Researcher: The target is a DUF2799 domain-containing protein from Paracoccaceae.

Target sequence: MRAAPLAPLAAMLLASCATLSEEECRSGNWNAIGVSDGMAGRSEGFVANHAEACSELGVTPDFAAWNAGRLAGLGSYCTPERAYSAGQRGQRLNPVCGGYDLRALAAANMAGLRYHEVDRDIDAVRGQIRAAGNRIDALRDGDTTKGERAEIRRLRRDIDRWKRELDRLEWERRRVAYW

Starting binder sequence: DELEEKIRNMSKEEFYKMIFFILKNANKSEKKIPKRYFLQVAQKGIKSLTDKDLKKLAELYREAVERKKKNQ

This is the structural model for those sequences.
Amino acid sequence: MRAAPLAPLAAMLLASCATLSEEECRSGNWNAIGVSDGMAGRSEGFVANHAEACSELGVTPDFAAWNAGRLAGLGSYCTPERAYSAGQRGQRLNPVCGGYDLRALAAANMAGLRYHEVDRDIDAVRGQIRAAGNRIDALRDGDTTKGERAEIRRLRRDIDRWKRELDRLEWERRRVAYW
Amino acid sequence: DELEEKIRNMSKEEFYKMIFFILKNANKSEKKIPKRYFLQVAQKGIKSLTDKDLKKLAELYREAVERKKKNQ
């Protein structure tokens, strides 16, 4: 293997990490590119990534066309549904929705965040049940002492309690999932 | 500085056109400046730029102008 032939290929692969392809840079479809970016919740500053991607081709973005598209695409990003979905992941929308009903978006995001918190609590309780089950299995490996039998009874009561808590949390998750 | 004051008073469109011009005409040393700096400056917007930011942008713009002249 010769390093020189691979070096040009590596440089081309790094260029493929750009936000736009050569074809996209040359297309002149800046409004359409902007719509896609707005639908993804990109801010005005994101256009600098396109300027960099297209710089070696001598192409610069049409900012006015791009930003007009971006503002139009934000209508698909700045929605209660997207705010709720972001909340479910423990996140907020990007701060690009200044022209929208921020109170409605915040309410939707808070509902999603509640779902996220309940979901994390479910995972924690499932982990506790699993750990207690594993401990019971370990204690029952062979003959058990009086003390070990008492611990098994305690662990079984803990598991029953956690199963009831899990049921409660799963009802709560369904409740907050309907926002 | 007259250029620094001009930058502070640019419209959004003028500002982004300047950023694009700098990026298009940057020399290799400007590409060594983390492109994150250019992206941060672009995302901050004109109202959030410090005097140090304006001085640096003016410097980069002058260098970009000189590079364009040499490449003609």

Modeller: All structures and binding effects here are computed predictions, not measurements.

Researcher: The first trial makes K12E, K35R and Q43N in the binder. True or false: they strengthen binding.

Modeller: False; predicted binding gets weaker. K12E reverses a charge on helix 2, while the other two are mild changes on helix 3. Neither design docks reliably, so contacts cannot explain the drop. The starting design remains the baseline.

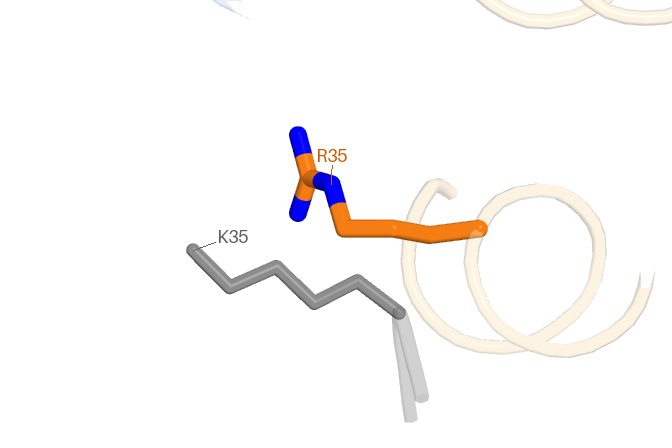
Binder substitution K35R, with the old binder overlaid on the new pose and no target residue near enough to draw; close-ups show old side chains gray, new ones orange and target residues blue. These views use one predicted model apiece and draw its polar contacts as dashes; some don't hold up in repeat predictions, and the text doesn't count them.

Researcher: Would you expect F20L, K24R and Q43N to destabilise the complex?

Modeller: Yes, it is predicted to be less stable. Helix 2 loses an aromatic ring at 20 and keeps a positive charge at 24. The binder's placement is still uncertain, so I can't name a cause.

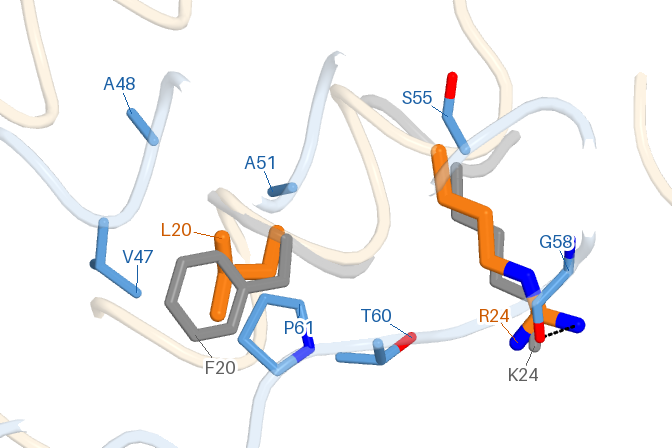
Binder substitutions F20L and K24R, with target residues including A51, S55, G58 and T60.

Researcher: Do Y16G, L39I and A42G favour binding or disfavour it?

Modeller: They disfavour it in the prediction. Putting glycine into helices 2 and 3 could loosen both, but there is no dependable interface against which to check that idea.

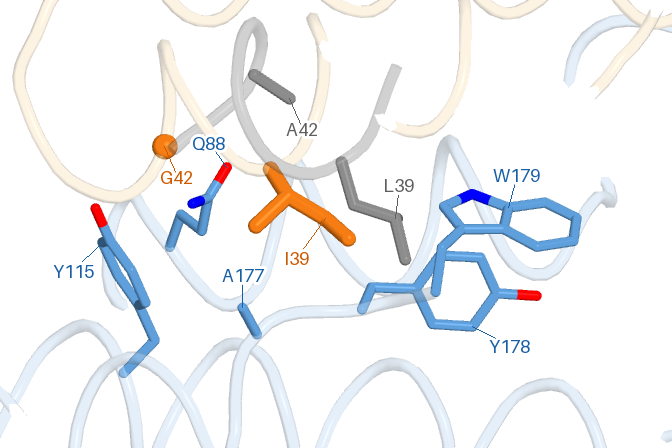
Binder substitutions L39I and A42G, with the old binder overlaid on the new pose near target Q88, Y115, Y178 and W179.

Researcher: Is binding better after K12N, F20W and L39Y, or not?

Modeller: Not. It's predicted to be worse. The binder gives up a positive charge and gains aromatic bulk on helices 2 and 3, without settling on a site.

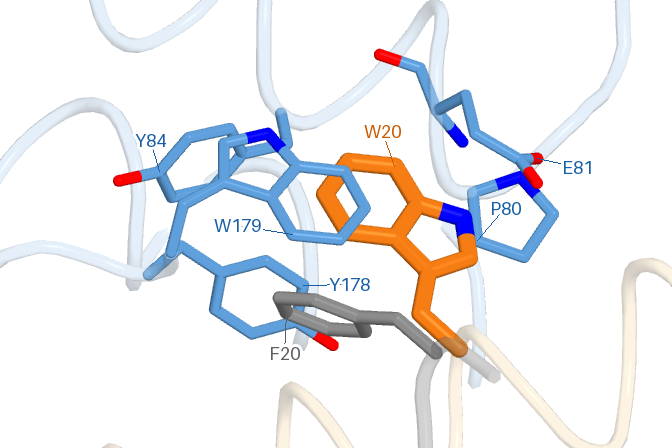
Binder substitution F20W, with the old binder overlaid on the new pose near target P80, Y84, Y178 and W179.

Researcher: Tag the variant with F20M, K35H and L39G as better, worse or a tie.

Modeller: Worse, as modelled. A flexible methionine replaces the ring at 20, and helix 3 loses a leucine side chain and most of the charge at 35. No trustworthy contacts tell us which matters.

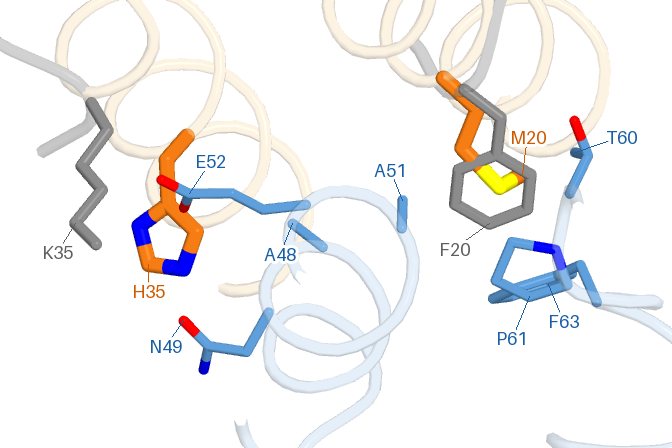
Binder substitutions F20M and K35H, with target residues including N49, A51, E52 and T60.

Researcher: Is the variant with F20G, K31R and K35E a poorer binder than the baseline?

Modeller: Yes, a poorer predicted binder. It strips the side chain from 20 and reverses the charge at 35, while 31 stays positive. Docking remains unresolved, and so does the reason.

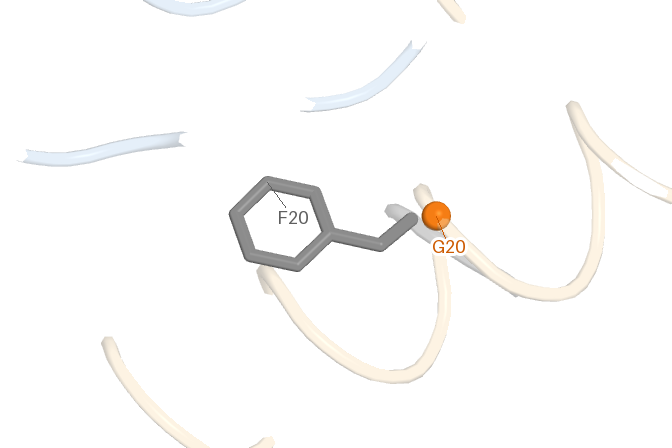
Binder substitution F20G, with the old binder overlaid on the new pose and no target residue within drawing range.

Researcher: True or false: F20W, K24H and L39Y strengthen binding.

Modeller: False; computed binding weakens. The same tryptophan and tyrosine now fare poorly with histidine at 24, again without a clear binding mode. Extra ring surface is evidently no guarantee of a fit.

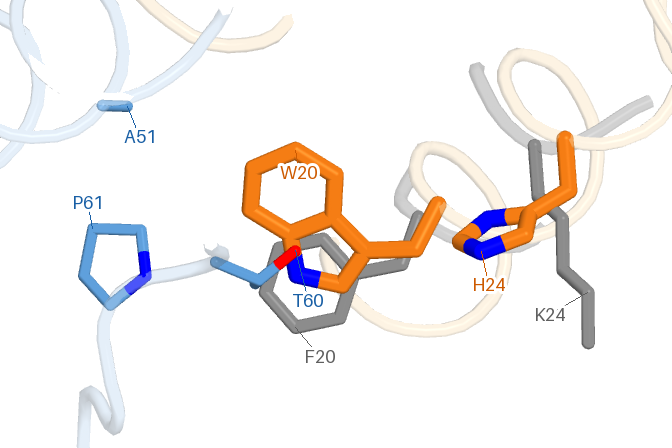
Binder substitutions F20W and K24H, with the old binder overlaid on the new pose near target A51, T60 and P61.

Researcher: Would you expect K12Y, E13V and F20T to destabilise the complex?

Modeller: Yes, it is likely destabilised, going by the prediction. Helix 2 loses two charges and gains valine and threonine, whose branching near the backbone suits helices poorly. That is only a possible cause, since the interface is still undefined. The baseline is unchanged.

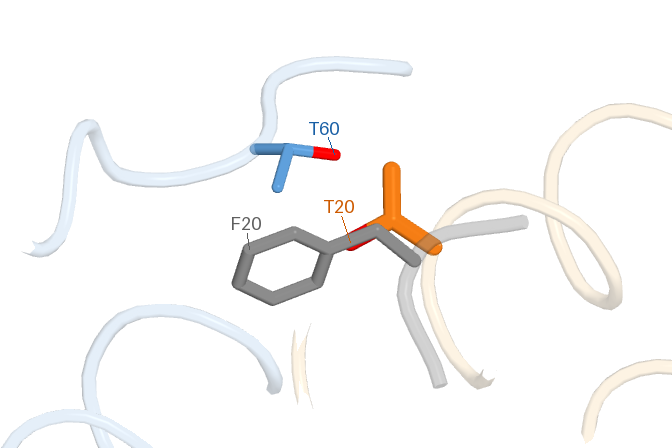
Binder substitution F20T, with the old binder overlaid on the new pose near target T60.

Researcher: Do K12R, L23F and L39F favour binding or disfavour it?

Modeller: They strongly favour predicted binding, and the binder now takes a well-defined position. On helix 2, R12 forms a salt bridge with target E44, and F23 lies against target A48, A51 and E52. On helix 3, F39 covers target G45.

Glycine and alanine leave shallow, exposed patches on a helix, which broad phenylalanine rings can plausibly cover more fully than leucines. The substitutions arrive together, so none gets sole credit. All three carry forward as the new baseline.

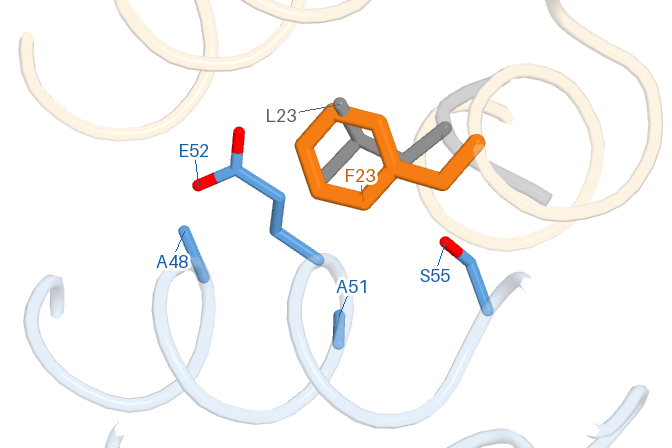
Binder substitution L23F, with target A48, A51, E52 and S55.

Researcher: Is binding better after F20I, N27K and Q43E, or not?

Modeller: Not. It's predicted to be far worse, and the defined pose is lost. In the baseline, F20 rests on target A51 and on T60 and P61 in a target loop. Binder N27, in a loop, and Q43 have no lasting target contacts. I therefore suspect F20I, as isoleucine may not span that surface.

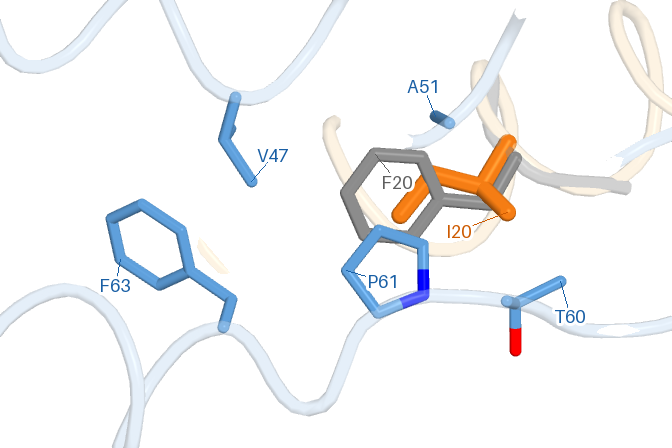
Binder substitution F20I, with the variant overlaid on the baseline pose near target A51, T60 and P61.

Researcher: Better, worse or a tie for F20I, K24I and F39L?

Modeller: Much worse, by prediction, with no reliable docking. This removes the ring at 20, the ring covering target G45, and the lysine that touches target G58. Losing two rings is a plausible cause, but the three effects cannot be separated.

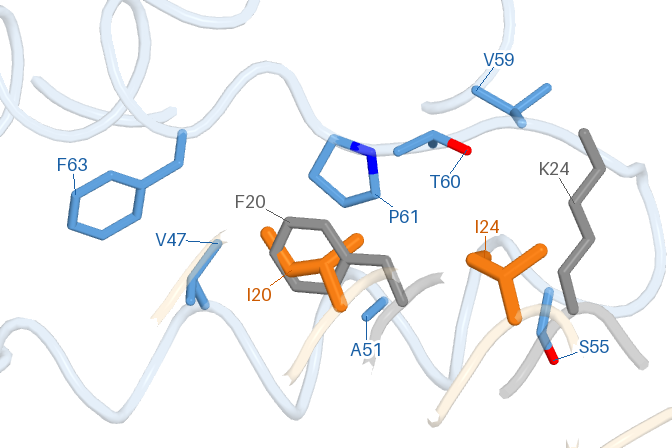
Binder substitutions F20I and K24I, with target residues including A51, S55, V59 and T60.

Researcher: Is the variant with F23L, K28E and K31R a poorer binder than the baseline?

Modeller: Yes, a far poorer one in the model. L23 only grazes target A48, A51, E52 and S55, whereas F23 sits firmly on the first three. In the binder's loop, E28 loses the lysine's faint contact with target E56 and brings a negative charge to an acidic region.

R31 keeps the hydrogen bond to target S55 and adds a salt bridge with E56, and both it and binder K35 now lean on target E52. I infer that these gains cannot offset the looser fit at 23, the charge reversal at 28, or both.

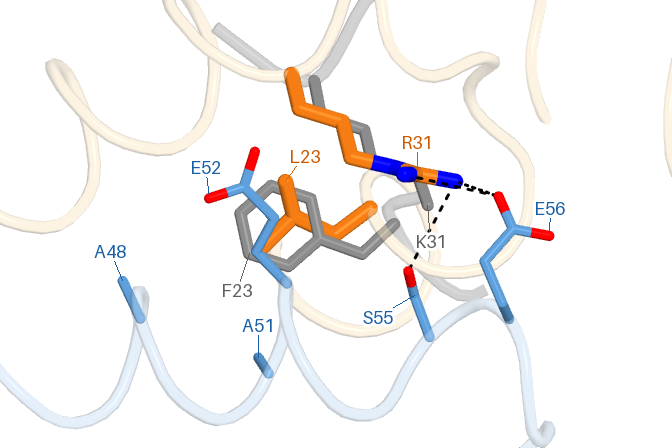
Binder substitutions F23L and K31R, with target A48, A51, E52, S55 and E56.

Researcher: True or false: R12E, F20M and F38Y strengthen binding.

Modeller: False; predicted binding gets much weaker, and the placement becomes uncertain. R12E replaces the salt-bridge partner of target E44 with a like charge. F20M removes a contacting ring. F38, on helix 3, normally lies over target G45, V47 and A48, a nonpolar patch where tyrosine's hydroxyl may lack a partner. Any of these could contribute.

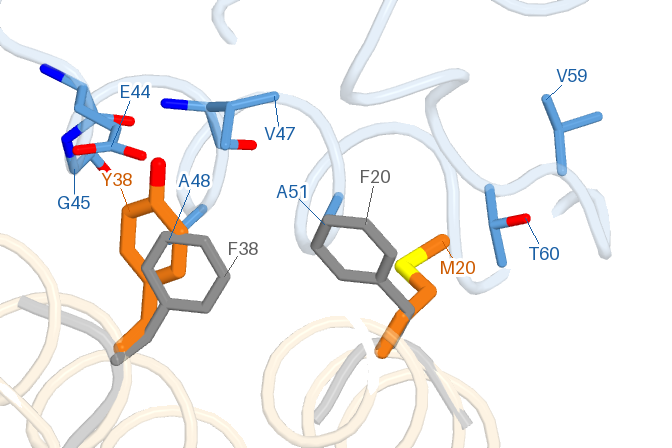
Binder substitutions F38Y and F20M, with the variant overlaid on the baseline pose near target G45, V47, A48, A51 and T60.

Researcher: Would you expect F23W, K28P and F38Y to destabilise the complex?

Modeller: Yes, severely, according to the prediction, which no longer gives a firm pose. Tryptophan may be too bulky for the spot F23 occupies, and proline restricts the loop backbone. F38Y appears in both this trial and the previous one, which makes it suspect without isolating it.

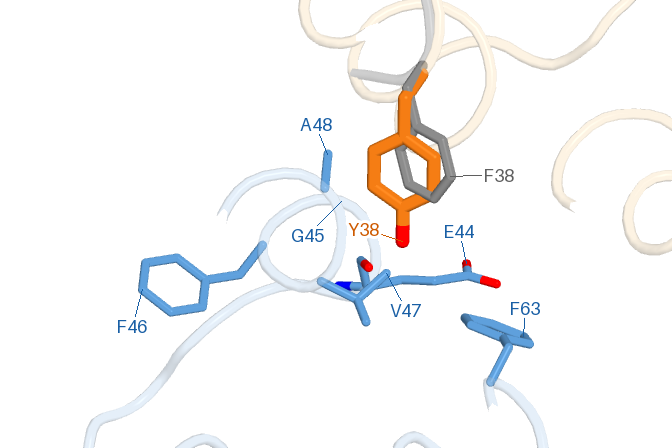
Binder substitution F38Y, with the variant overlaid on the baseline pose near target G45, V47, A48 and F63.

Researcher: Do K24E, K35N and F39I favour binding or disfavour it?

Modeller: They heavily disfavour computed binding, and the docking becomes unreliable. In the baseline, K35 hydrogen-bonds to target N49 and forms a salt bridge with target E52. Asparagine is shorter and uncharged, so it cannot make that bridge. K24E also adds negative charge near an acidic surface, and F39I takes the ring off target G45.

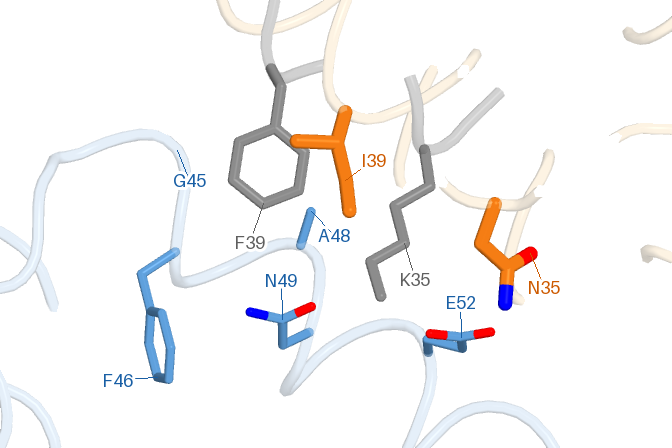
Binder substitutions F39I and K35N, with the variant overlaid on the baseline pose near target G45, A48, N49 and E52.

Researcher: Is binding better after E13Y, F20L and F23I, or not?

Modeller: Not. It's far worse as modelled. L20 keeps only target T60, losing A51 and P61, while I23 keeps only target A51, losing A48 and E52. Binder Y16 also stops nestling against target E44.

There are gains. Y13 meets target F63, where E13 merely brushed A64. Binder F38 reaches F63 too, and K35 lies along target A48 and E52. These apparently don't make up for the reduced coverage at 20 and 23, so we keep the baseline.

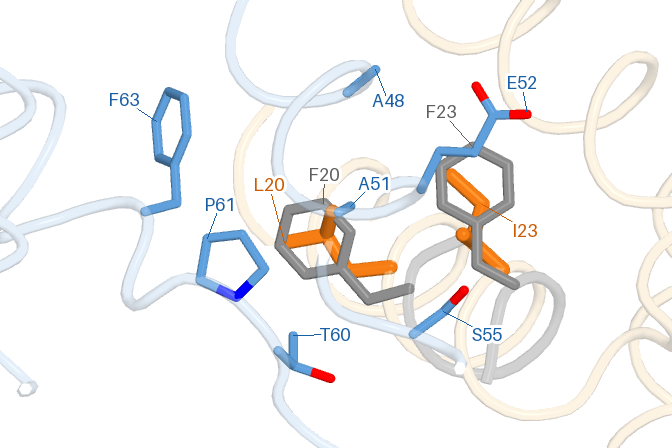
Binder substitutions F20L and F23I, with target residues including A48, A51, E52, T60 and P61.

Researcher: How would you tag K24I, Q43E and I46K: better, worse or a tie?

Modeller: Better, in the prediction. K24 touches only target G58, but I24 fits against S55, G58, V59 and T60, where the target helix runs into a loop. A compact nonpolar side chain seems to suit that corner. Binder K35 also settles against target A48 and E52.

Positions 43 and 46, the latter in a loop, have no persistent target contact before or after. K24I is thus the likeliest contributor, though indirect effects are possible. Its earlier poor showing came with the loss of F20 and F39, both present here. All three substitutions join the baseline.

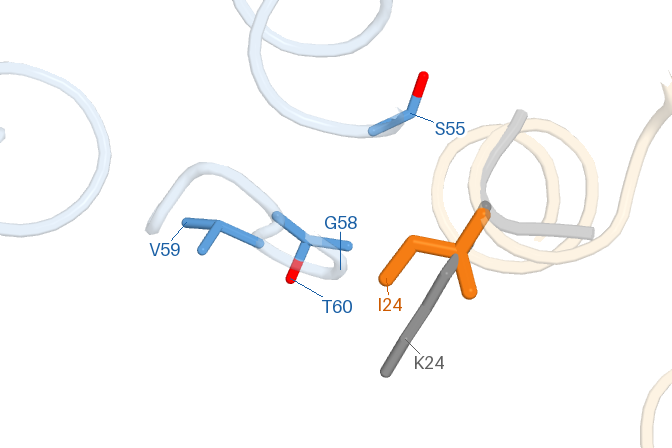
Binder substitution K24I, with target S55, G58, V59 and T60.

Researcher: Is the variant with R8K, E13A and K17E a poorer binder than the baseline?

Modeller: Yes, it is predicted to be poorer. Position 8, on helix 1, makes no sustained target contact either way. E13 rests on target F63 in this baseline, but alanine only skims F63 and A64. K17 has no regular partner, yet E17 sits near target D62, where like charges may repel.

The pose also shifts. Binder Y16 loses its hydrogen bond to target E44, F23 moves from target A51 to S55, and K28 leaves target E56. Binder Y16 and F20 gain target V47, apparently not enough to compensate.

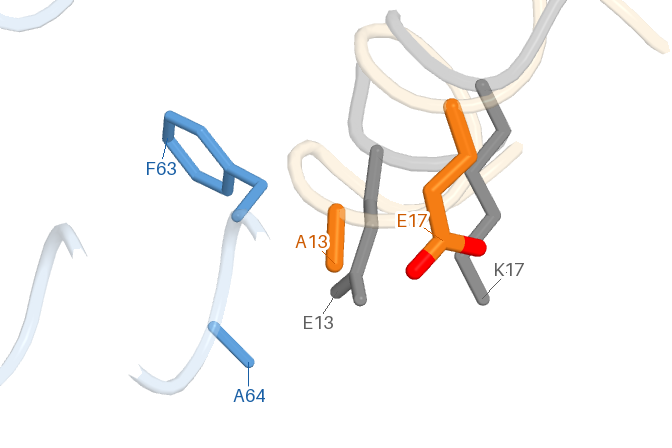
Binder substitutions E13A and K17E, with target F63 and A64.

Researcher: Which design is best overall, and what does this target want?

Modeller: The best carries K12R, L23F, K24I, L39F, Q43E and I46K. It has a confidently modelled interface and far better predicted binding than the start.

Final binder sequence: DELEEKIRNMSREEFYKMIFFIFINANKSEKKIPKRYFFQVAEKGKKSLTDKDLKKLAELYREAVERKKKNQ

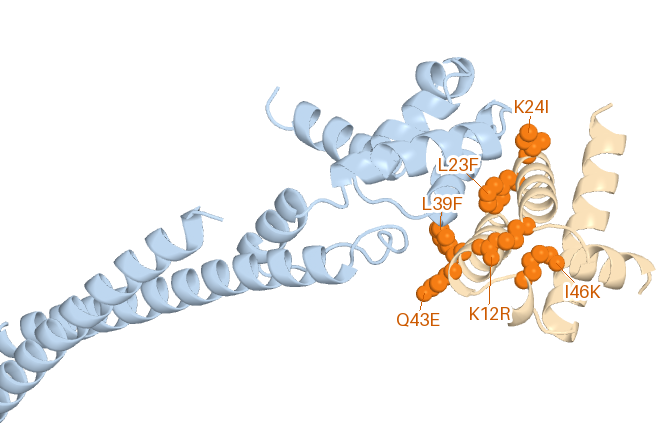
The whole final complex, with the target pale blue, the binder pale orange and side chains that differ from the start as orange spheres.

The predictions favour phenylalanines on binder helices 2 and 3, covering the target's small residues: F20 over A51, T60 and P61, F23 over A48, A51 and E52, F38 over G45, V47 and A48, and F39 over G45 and A48. Isoleucine at 24 extends that cover to the target loop.

Around this core, they favour positive binder side chains facing target acids: R12 with E44, K35 with E52, and K28 and K31 with E56. K35 and K31 also hydrogen-bond to target N49 and S55, respectively. Binder Y16 hydrogen-bonds to target E44 and joins binder E13 against target F63.

Since substitutions always come in groups, each preference is an inference. With that limit, the predictions argue against smaller or non-aromatic side chains at binder 20, 23 and 39, tryptophan at 23, tyrosine at 38, losing the charge at 35, and acidic residues at 12, 17, 24 or 28.